# Minibinder design against the acetolactate synthase small subunit

The starting design was a 63-residue minibinder with two helices and a short strand, modelled against the acetolactate synthase small subunit of Gelidibacter algens. All structures and outcomes described here are computed predictions that have not been checked by experiment.

Target sequence: MKNKFFTLEILVENKLWVLSKIIEVFQIKRINLISLYKSNLVLGKKSNLIIELYSNSLCLVNIIECLKRIENVNSIIILPERNIVKIIVALFKIRTSLQMNNSIINDVVLQFQARILESTQDYTIILLADTNDKINLLYEILEPHEILEFSRSSNVLMSTI

Starting binder: MKKLTPAERTKLVSEEMTLIEEAAKENGYDSWGIDYNLDWEEDDEEFVERLKKATREAIEELQ

Backbone model:
């Protein structure tokens, strides 16, 4: 059976030992944990976990059954990829030039719907908020034009359901 | 380095997540994330190195 990526949304009560128990299940079942995103819910008593893992469908069923048995795990939902919003905010500082960089800057703004935050005679700062793939593509396009500085956020994730 | 048991690996991961949680709280964030790419089959040195690197990067993004 072929391995693929799965994403779980897990509602838990806000206790650090609950995370430890969840990690223990992944270790016992030998399931690779790709990423984990935790956000506190408004009332502060519960948190939402979005966990990306690499496994097969049989192992996924088994790990879900184990996770359900953990005290303070309230619900588990398998998220389809289209039900996850995942973005990164990135800042690119590039050297300003009179001809070449102005052309590439205009192309980048149109193609990526990026935004110019600041432009001086020495440098231009470009903002892009998008998927990891788009951020990486923009980095590749800008790399030959001298990237002076690059900064990016962690992923921001949200379920659409 | 001493060989790590499975329980010791789980404890390490949990401790590092606690550090991230504390950093998020100190900087006023209600959320945090980690791109860990955890692989239980790595040897101990690679496992610890990857874990520490992911933790450092997650904390740096909160600051």
């Amino acid at each position: 059976m072929k391995n693929k990526f799965f994403t779980l949304e897990i509602l838990v009560e806000n206790k650090l030992w609950v995370l430890s128990k969840i990690i223990e299940v992944f270790q016992i079942k030998r399931i690779n944990l790709i990423s984990l995103y935790k956000s506190n819910l408004v009332l502060g008593k519960k948190s939402n976990l979005i966990i990306e893992l690499y496994s097969n469908s049989l192992c996924l069923v088994n790990i879900i059954e184990c996770l359900k048995r953990i005290e303070n795990v309230n619900s588990i939902i398998i998220l389809p990829e289209r039900n996850i919003v995942k973005i990164i905010v990135a800042l690119f500082k590039i050297r300003t030039s009179l001809q070449m960089n102005n052309s590439i800057i205009n192309d980048v703004v149109l193609q990526f719907q990026a935004r110019i935050l600041e432009s001086t005679q020495d440098y231009t700062i470009i903002l892009l908020a998008d998927t990891n793939d788009k951020i990486n593509l923009l980095y590749e396009i800008l790399e030959p034009h001298e990237i002076l500085e690059f900064s990016r956020s962690s992923n921001v994730l949200m379920s659409t359901i | 380095m001493k060989k790590l048991t499975p329980a010791e690996r789980t404890k390490l991961v949990s401790e590092e997540m606690t550090l991230i949680e504390e950093a998020a709280k100190e900087n006023g964030y209600d959320s945090w994330g980690i791109d860990y790419n955890l692989d239980w089959e790595e040897d101990d040195e690679e496992f610890v190195e990857r874990l520490k690197k992911a933790t450092r990067e997650a904390i740096e993004e909160l600051q």

The binder's strand and its flanking loops ran along an edge of the target, with backbone hydrogen bonds linking binder D30, W32, I34, Y36, N37 and L38 to the stretch from target L33 to N40. The first helix laid binder T10, V13, S14 and M17 over the surface around target S20 and I23, and binder W40 sat against target I23, F26, Q27 and R30. Salt bridges joined binder E21 to target K38 and binder E41 to target R30. From the second helix, binder E61 reached target S154.

## The paired strand

Round 1 tried G33->W, which was predicted to impair engagement with the target severely. Binder G33, in the strand, had only grazed target L36 and Y37, and with tryptophan there the binder could not be placed reliably. The large ring may have been hard to accommodate in this particular sequence, but there were no contacts to show why. The starting design remained the parent, the best design so far and the base for the next round.

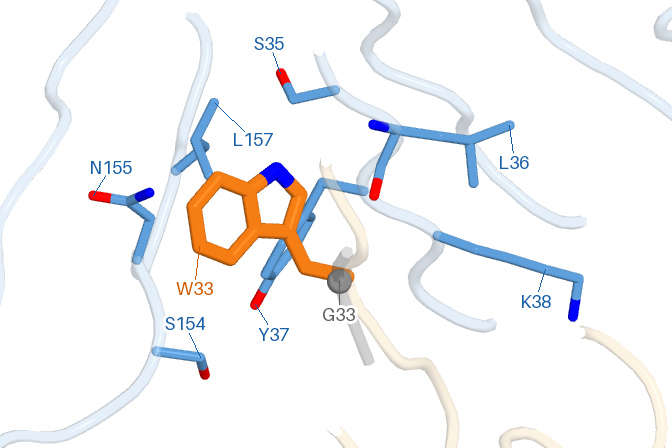
G33->W is laid onto the parent's pose near target S35, L36, Y37 and N155, with the old side chain in gray, the new one in orange and target residues in blue. Dashes in these pictures mark polar contacts in a single prediction; only those that persist from model to model count as bonds in the text.

In round 2, I34->L + E41->L greatly hindered predicted binding and was dropped. Binder I34 had paired its backbone with target L36, and binder E41, in the loop after the strand, had formed the salt bridge to target R30. The variant had no dependable pose. Leucine favors strands less than isoleucine does and cannot pair with an arginine's charge, so either mutation could have contributed.

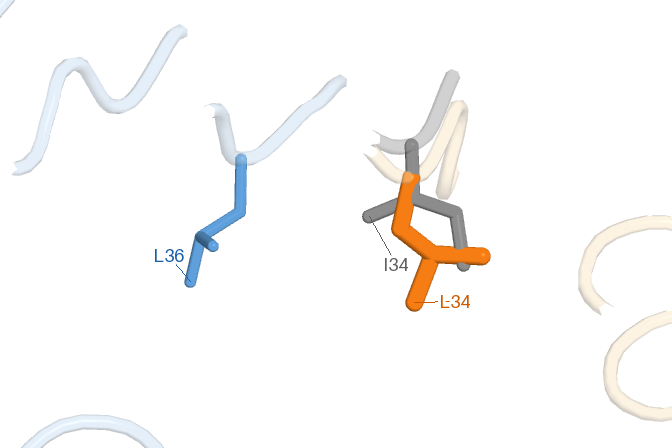
I34->L is shown beside target L36.

## The helices and the outer contacts

Round 3 introduced S14->V + M17->L, and predicted affinity went up. Binder S14 had hydrogen-bonded to target S20, whereas V14 gave up that bond and lay against target L16, S20 and I23. Binder M17 had touched target I23 and L36, and L17 met target L19 and I23. This face of the target helix is largely hydrophobic, so covering it with compact nonpolar side chains probably outweighed the lost bond. Neither mutation was tested alone, and both passed into the new parent.

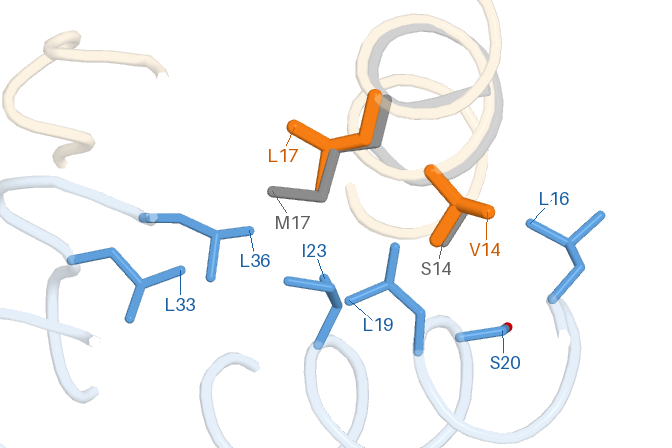
S14->V + M17->L is shown among target L16, L19, S20, I23, L33 and L36.

With E41->D + E61->R in round 4, the binder was predicted to rank alongside the parent, which was kept. The shorter binder D41 still formed a salt bridge with target R30. Binder R61 stayed against target S153 and S154 but lacked the glutamate's hydrogen bonds to S154, which suggested that those bonds mattered little.

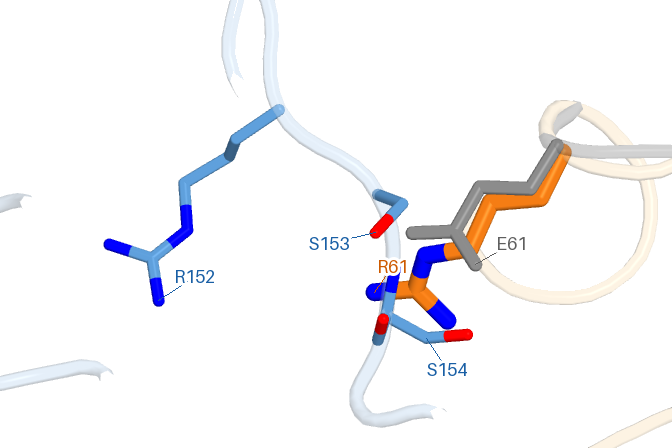
E61->R is shown with target R152, S153 and S154.

## The salt bridges and the loop after the strand

When the binder took on E21->L + L38->V in round 5, its modelled engagement was badly impaired, and the pair was discarded. In the first helix, binder L21 lost the salt bridge and scarcely reached target K38. In the loop, binder V38 kept both the backbone bond and the packing with target L33, while binder I34 stopped packing against target L36. The lost charge pair, a shift caused by the branched valine, or both could have been responsible.

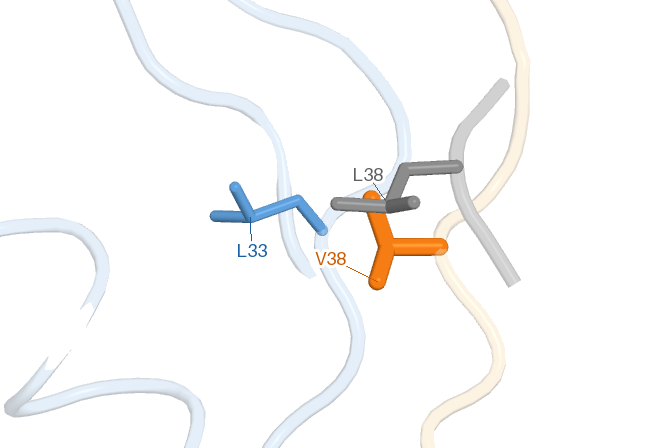
L38->V is shown next to target L33.

In round 6, E41->R alone strongly hindered predicted binding and was not kept. Binder R41 made no lasting target contact where the glutamate had paired with target R30. The neighboring binder W40 also lost its packing against target I23 and N32 and its backbone hydrogen bond to N32. A positive charge facing the target's arginine was probably repelled, unsettling the loop around it.

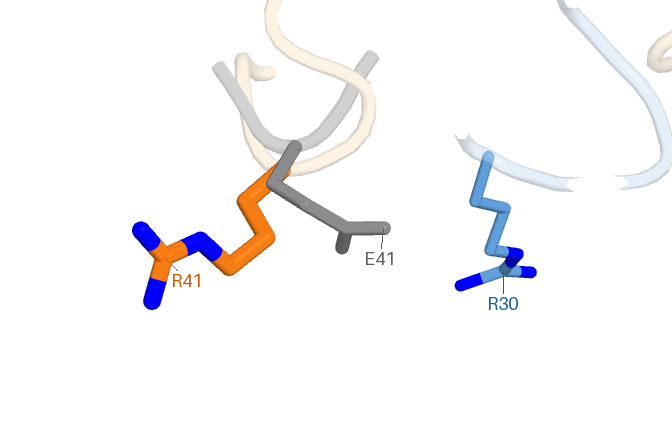
E41->R is shown with target R30.

Round 7 made E21->Q + L38->H, and predicted affinity went down, so the parent stood. Binder Q21 held target K38 by a hydrogen bond in place of the salt bridge. Binder H38 kept the backbone bond to target L33 but no longer packed against it. Binder W40 traded its contacts with target I23 and F26 for hydrogen bonds to target N32 and the backbone of R30. The more polar histidine may have been a poor partner for the target's leucine, though this round did not separate the two mutations.

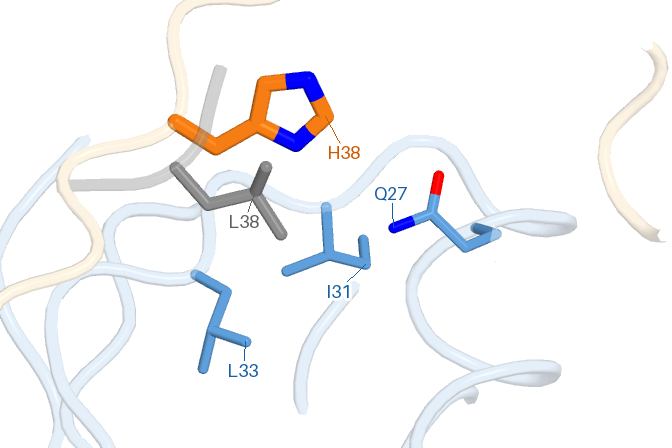
L38->H is shown near target Q27, I31 and L33.

## Side chains along the paired edge

With G33->W + D35->K in round 8, the binder was predicted to rank above the parent, and both mutations were carried forward. Where binder G33 had made almost no contact, W33 spread across target S35, Y37, K86, N155 and L157. Binder D35 had skimmed target I34, S35, S154 and N155, and K35 skimmed only the first two. Binder W40 lost its packing against target I23.

The broad surface covered by the ring plausibly supplied the gain, yet the same tryptophan had fared very badly in round 1. Replacing the aspartate may have made room near target N155, or the helix mutations from round 3 may have steadied the pose. The tryptophan could not be credited alone.

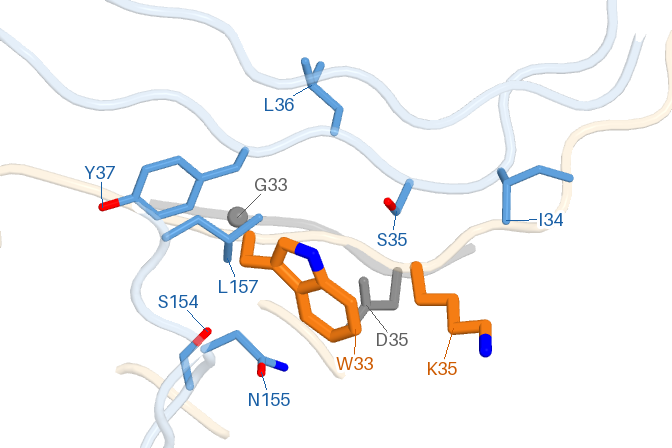
G33->W + D35->K is shown with target I34, S35, Y37, S154, N155 and L157.

Round 9 gave the binder Y36->L, which was predicted to enhance its engagement. Binder Y36, just past the strand, had offered a backbone bond to target I34. The leucine kept that bond and added packing against target L33. Elsewhere, binder N37 gained a backbone bond to target L33, and binder E61 gained a salt bridge to target R152. The smaller aliphatic side chain probably fitted this hydrophobic spot better and let the loop settle. This variant became the parent.

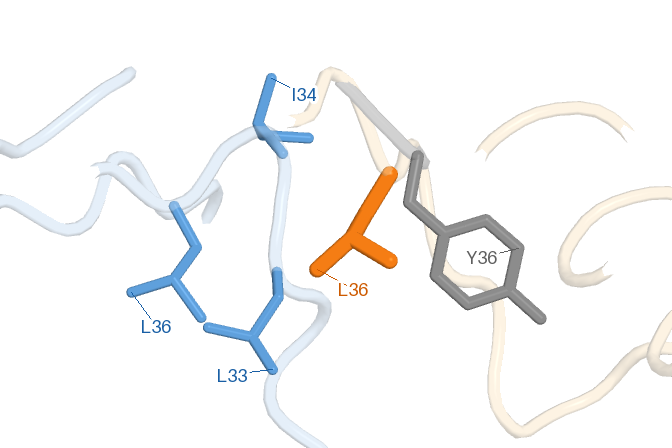
Binder Y36->L is shown beside target L33, I34 and L36.

In round 10, L36->K at the same binder position greatly hindered predicted binding and was rejected. The parent's leucine had rested on target L33 while its backbone bonded to target I34, but the lysine variant found no reliable pose. A likely reason was the cost of burying a charge where the uncharged tyrosine and leucine had both been accommodated.

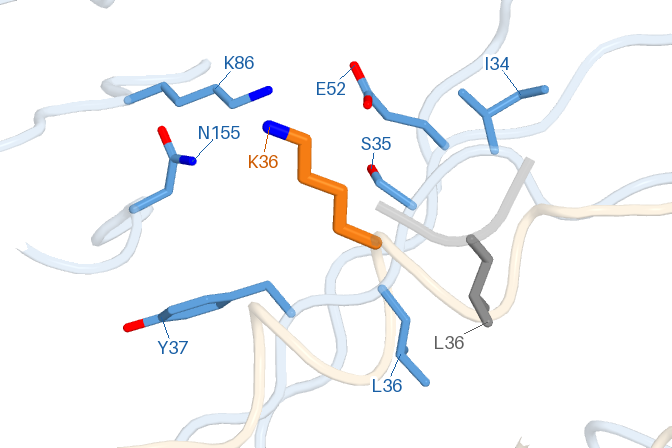
Binder L36->K is laid onto the parent's pose, with target I34, S35, L36, Y37, E52, K86 and N155 drawn.

Round 11 tested E21->Q + W33->F, and predicted affinity stayed flat, leaving the parent in place. Binder F33 covered the same target residues as the tryptophan (S35, Y37, K86, N155 and L157), so a smaller aromatic ring appeared sufficient. Binder Q21 again exchanged the salt bridge to target K38 for a hydrogen bond. Its tolerance here pointed to L38->H as the likelier cause of the decline in round 7, although the parents differed.

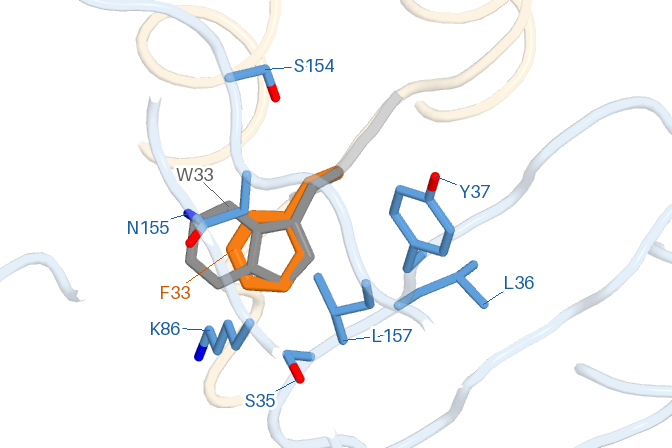
W33->F is shown against target S35, Y37, K86, N155 and L157.

## The helix faces and charged edges

With E61->Q in round 12, the binder was expected to rank level with the parent, and the mutation was not adopted. Binder Q61 lost the salt bridge to target R152 but kept the hydrogen bond and packing with target S154. That bridge therefore seemed to add little, and it was probably not the source of the gain in round 9.

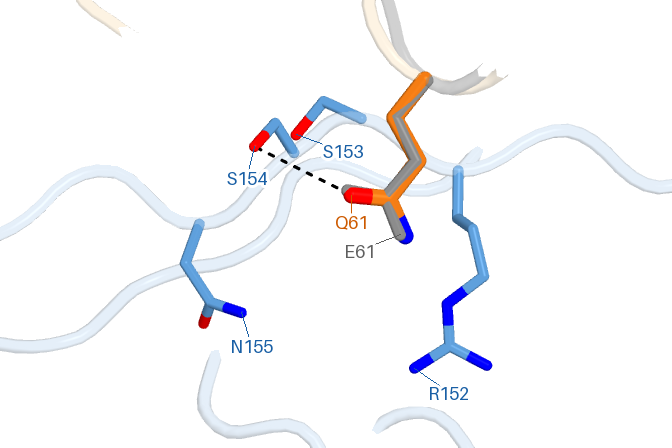
E61->Q is shown near target R152, S153, S154 and N155.

When the binder took on L17->K + E41->L in round 13, its predicted engagement was severely impaired, and the parent was retained. Binder L17 had nestled among target L19, I23 and L36, and binder E41 had paired with target R30. The variant could not be placed with any certainty. A lysine in that hydrophobic patch was a plausible cause, but E41->L had also been present in the poor result of round 2 and could not be cleared.

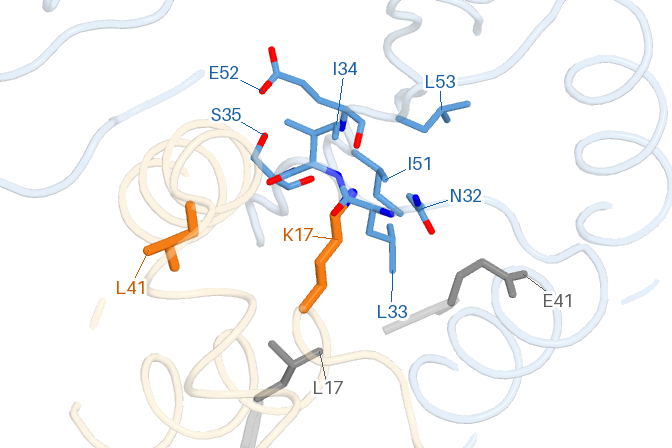
L17->K + E41->L is laid onto the parent's pose, with target N32 to S35 and I51 to L53 drawn.

In round 14, T10->S + E41->Q was neutral for predicted binding and was not carried forward. Binder T10, in the first helix, had lain against target I23 and E24, while S10 touched target Q27 instead. Binder Q41 only brushed target R30, and binder W40 lost a backbone hydrogen bond to that residue. The salt bridge thus appeared dispensable, so the large loss in round 6 probably came from introducing arginine more than from removing glutamate.

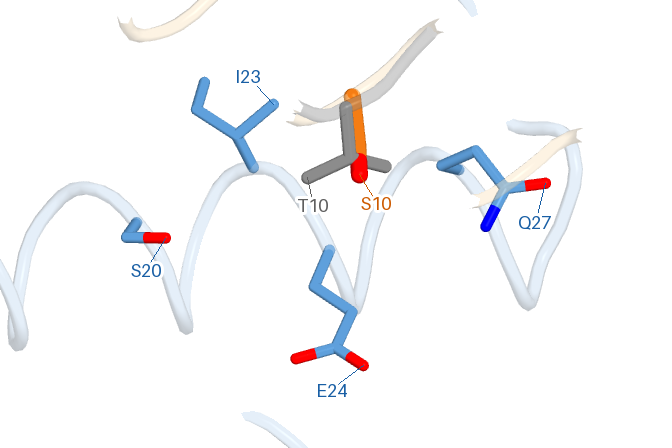
T10->S is shown with target S20, I23, E24 and Q27.

## The strand and the loop before it

Round 15 made D30->G, and predicted affinity held level, so the parent was unchanged. Binder D30, in the loop leading into the strand, had bonded to target N40 backbone to backbone, and G30 did the same. Such a bond needs no side chain, which likely explained the tolerance.

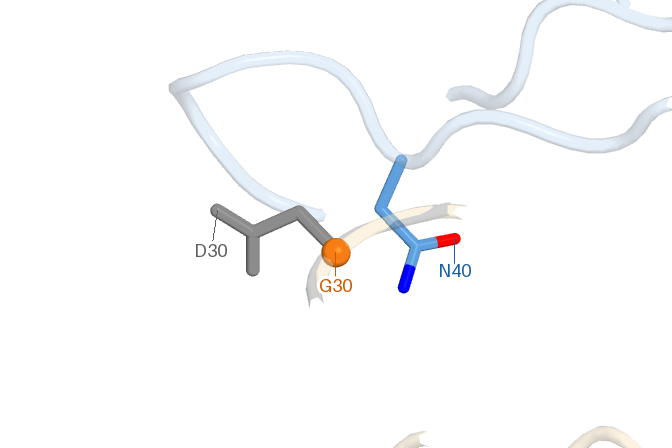
D30->G is shown beside target N40.

With W32->E + I34->L in round 16, the binder was predicted to rank far below the parent, and the pair was dropped. Binder W32 had packed against target L36 and K38 and shared a backbone bond with K38, while binder I34 had both bonded to and packed against target L36. The variant sat in a different pose. Binder E32 paired its backbone with target N14 and touched target L16, and binder L34 made a backbone hydrogen bond to target K38.

Replacing a large aromatic with a charge may have removed packing that held the strand in place. However, I34->L had also featured in round 2, so the loss could not be assigned to either mutation.

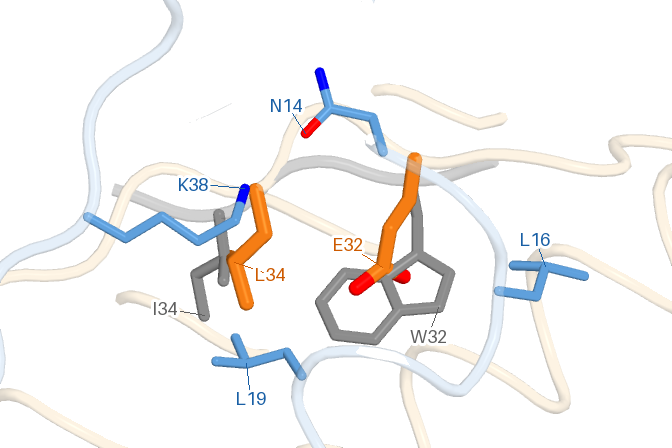
W32->E + I34->L is shown with the old binder laid onto the new pose, near target N14, L16, L19 and K38.

## The hydrophobic patch and the second helix

Round 17 gave the binder L17->I, and its engagement was predicted to be preserved. Binder I17 kept the contact with target L36 but lost those the leucine had made with target L19 and I23. The position appeared to tolerate a change of shape in a nonpolar side chain, perhaps because neighboring helix residues also covered target I23. The parent kept its leucine.

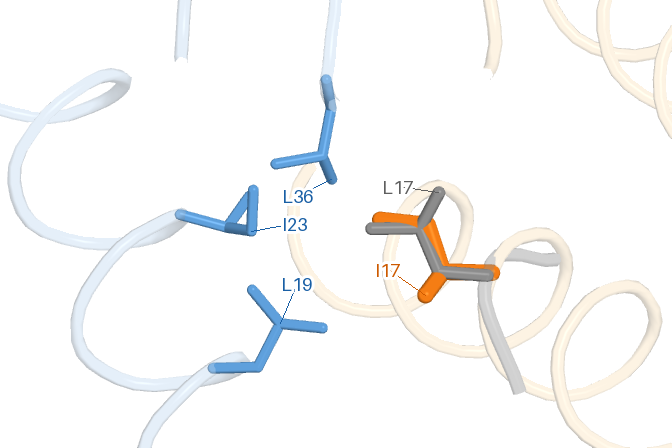
L17->I is shown among target L19, I23 and L36.

In round 18, L17->V + E61->Q was neutral for predicted binding and was not adopted. The shorter binder V17 made only glancing contact with target L19 and L36, in place of the leucine's packing against those residues and target I23. Binder Q61 still rested on target S154, without the hydrogen bond to it or the salt bridge to target R152. The thinner contacts did not explain why the outcome held steady.

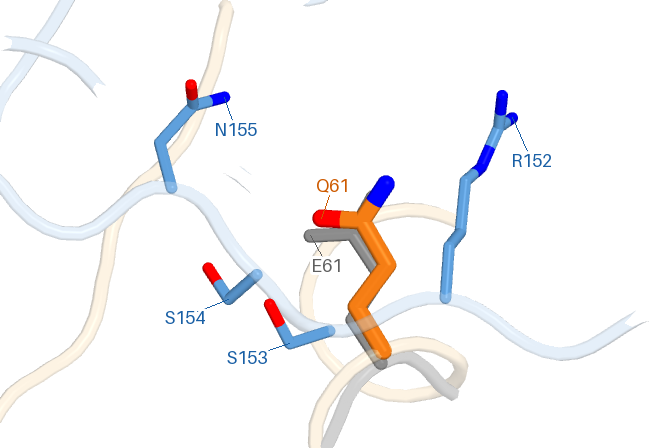
E61->Q is shown alongside target R152, S153, S154 and N155.

## The whole interface

The best design overall was the parent made in round 9, which carried S14->V + M17->L + G33->W + D35->K + Y36->L. It was predicted to bind far better than the starting design, and its interface was modelled with confidence.

Final binder: MKKLTPAERTKLVVEELTLIEEAAKENGYDSWWIKLNLDWEEDDEEFVERLKKATREAIEELQ

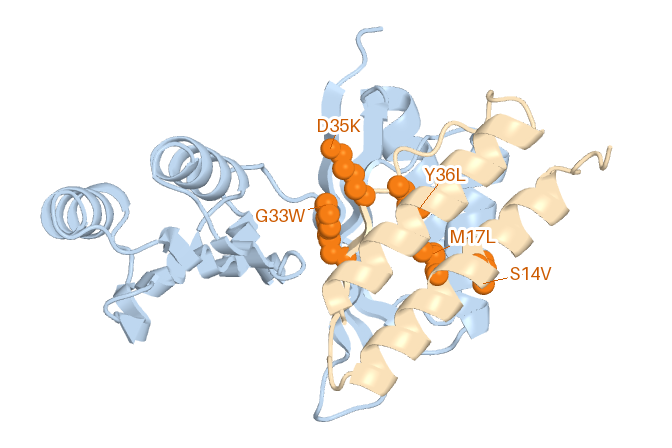
The whole final complex is shown with the target in pale blue, the binder in pale orange and the side chains that differ from the start as orange spheres.

The predictions favored a binder that paired its backbone with target L33 to N40 and flanked that pairing with nonpolar side chains. Binder W32 and I34 covered target L36, and leucines at binder positions 36 and 38 covered target L33. Tryptophan or phenylalanine at binder position 33 suited the surface around target Y37 and L157, but this was seen only alongside binder K35, V14 and L17. On the first helix, the predictions favored valine at binder position 14 together with an aliphatic residue at 17, facing target L16, L19 and I23. Binder W40 lay against target F26, Q27 and R30 to N32, though it was never varied.

The polar edges were more forgiving. Glutamine was tolerated at binder positions 21, 41 and 61, as was glycine at 30. The clearest things to avoid were lysine at binder position 36 and arginine at 41, each very damaging to predicted binding on its own, as was tryptophan at 33 in the otherwise unchanged starting design. On the weaker evidence of paired mutations, the predictions also disfavored charges at binder positions 17 and 32, leucine at 21, 34 or 41, and valine or histidine at 38.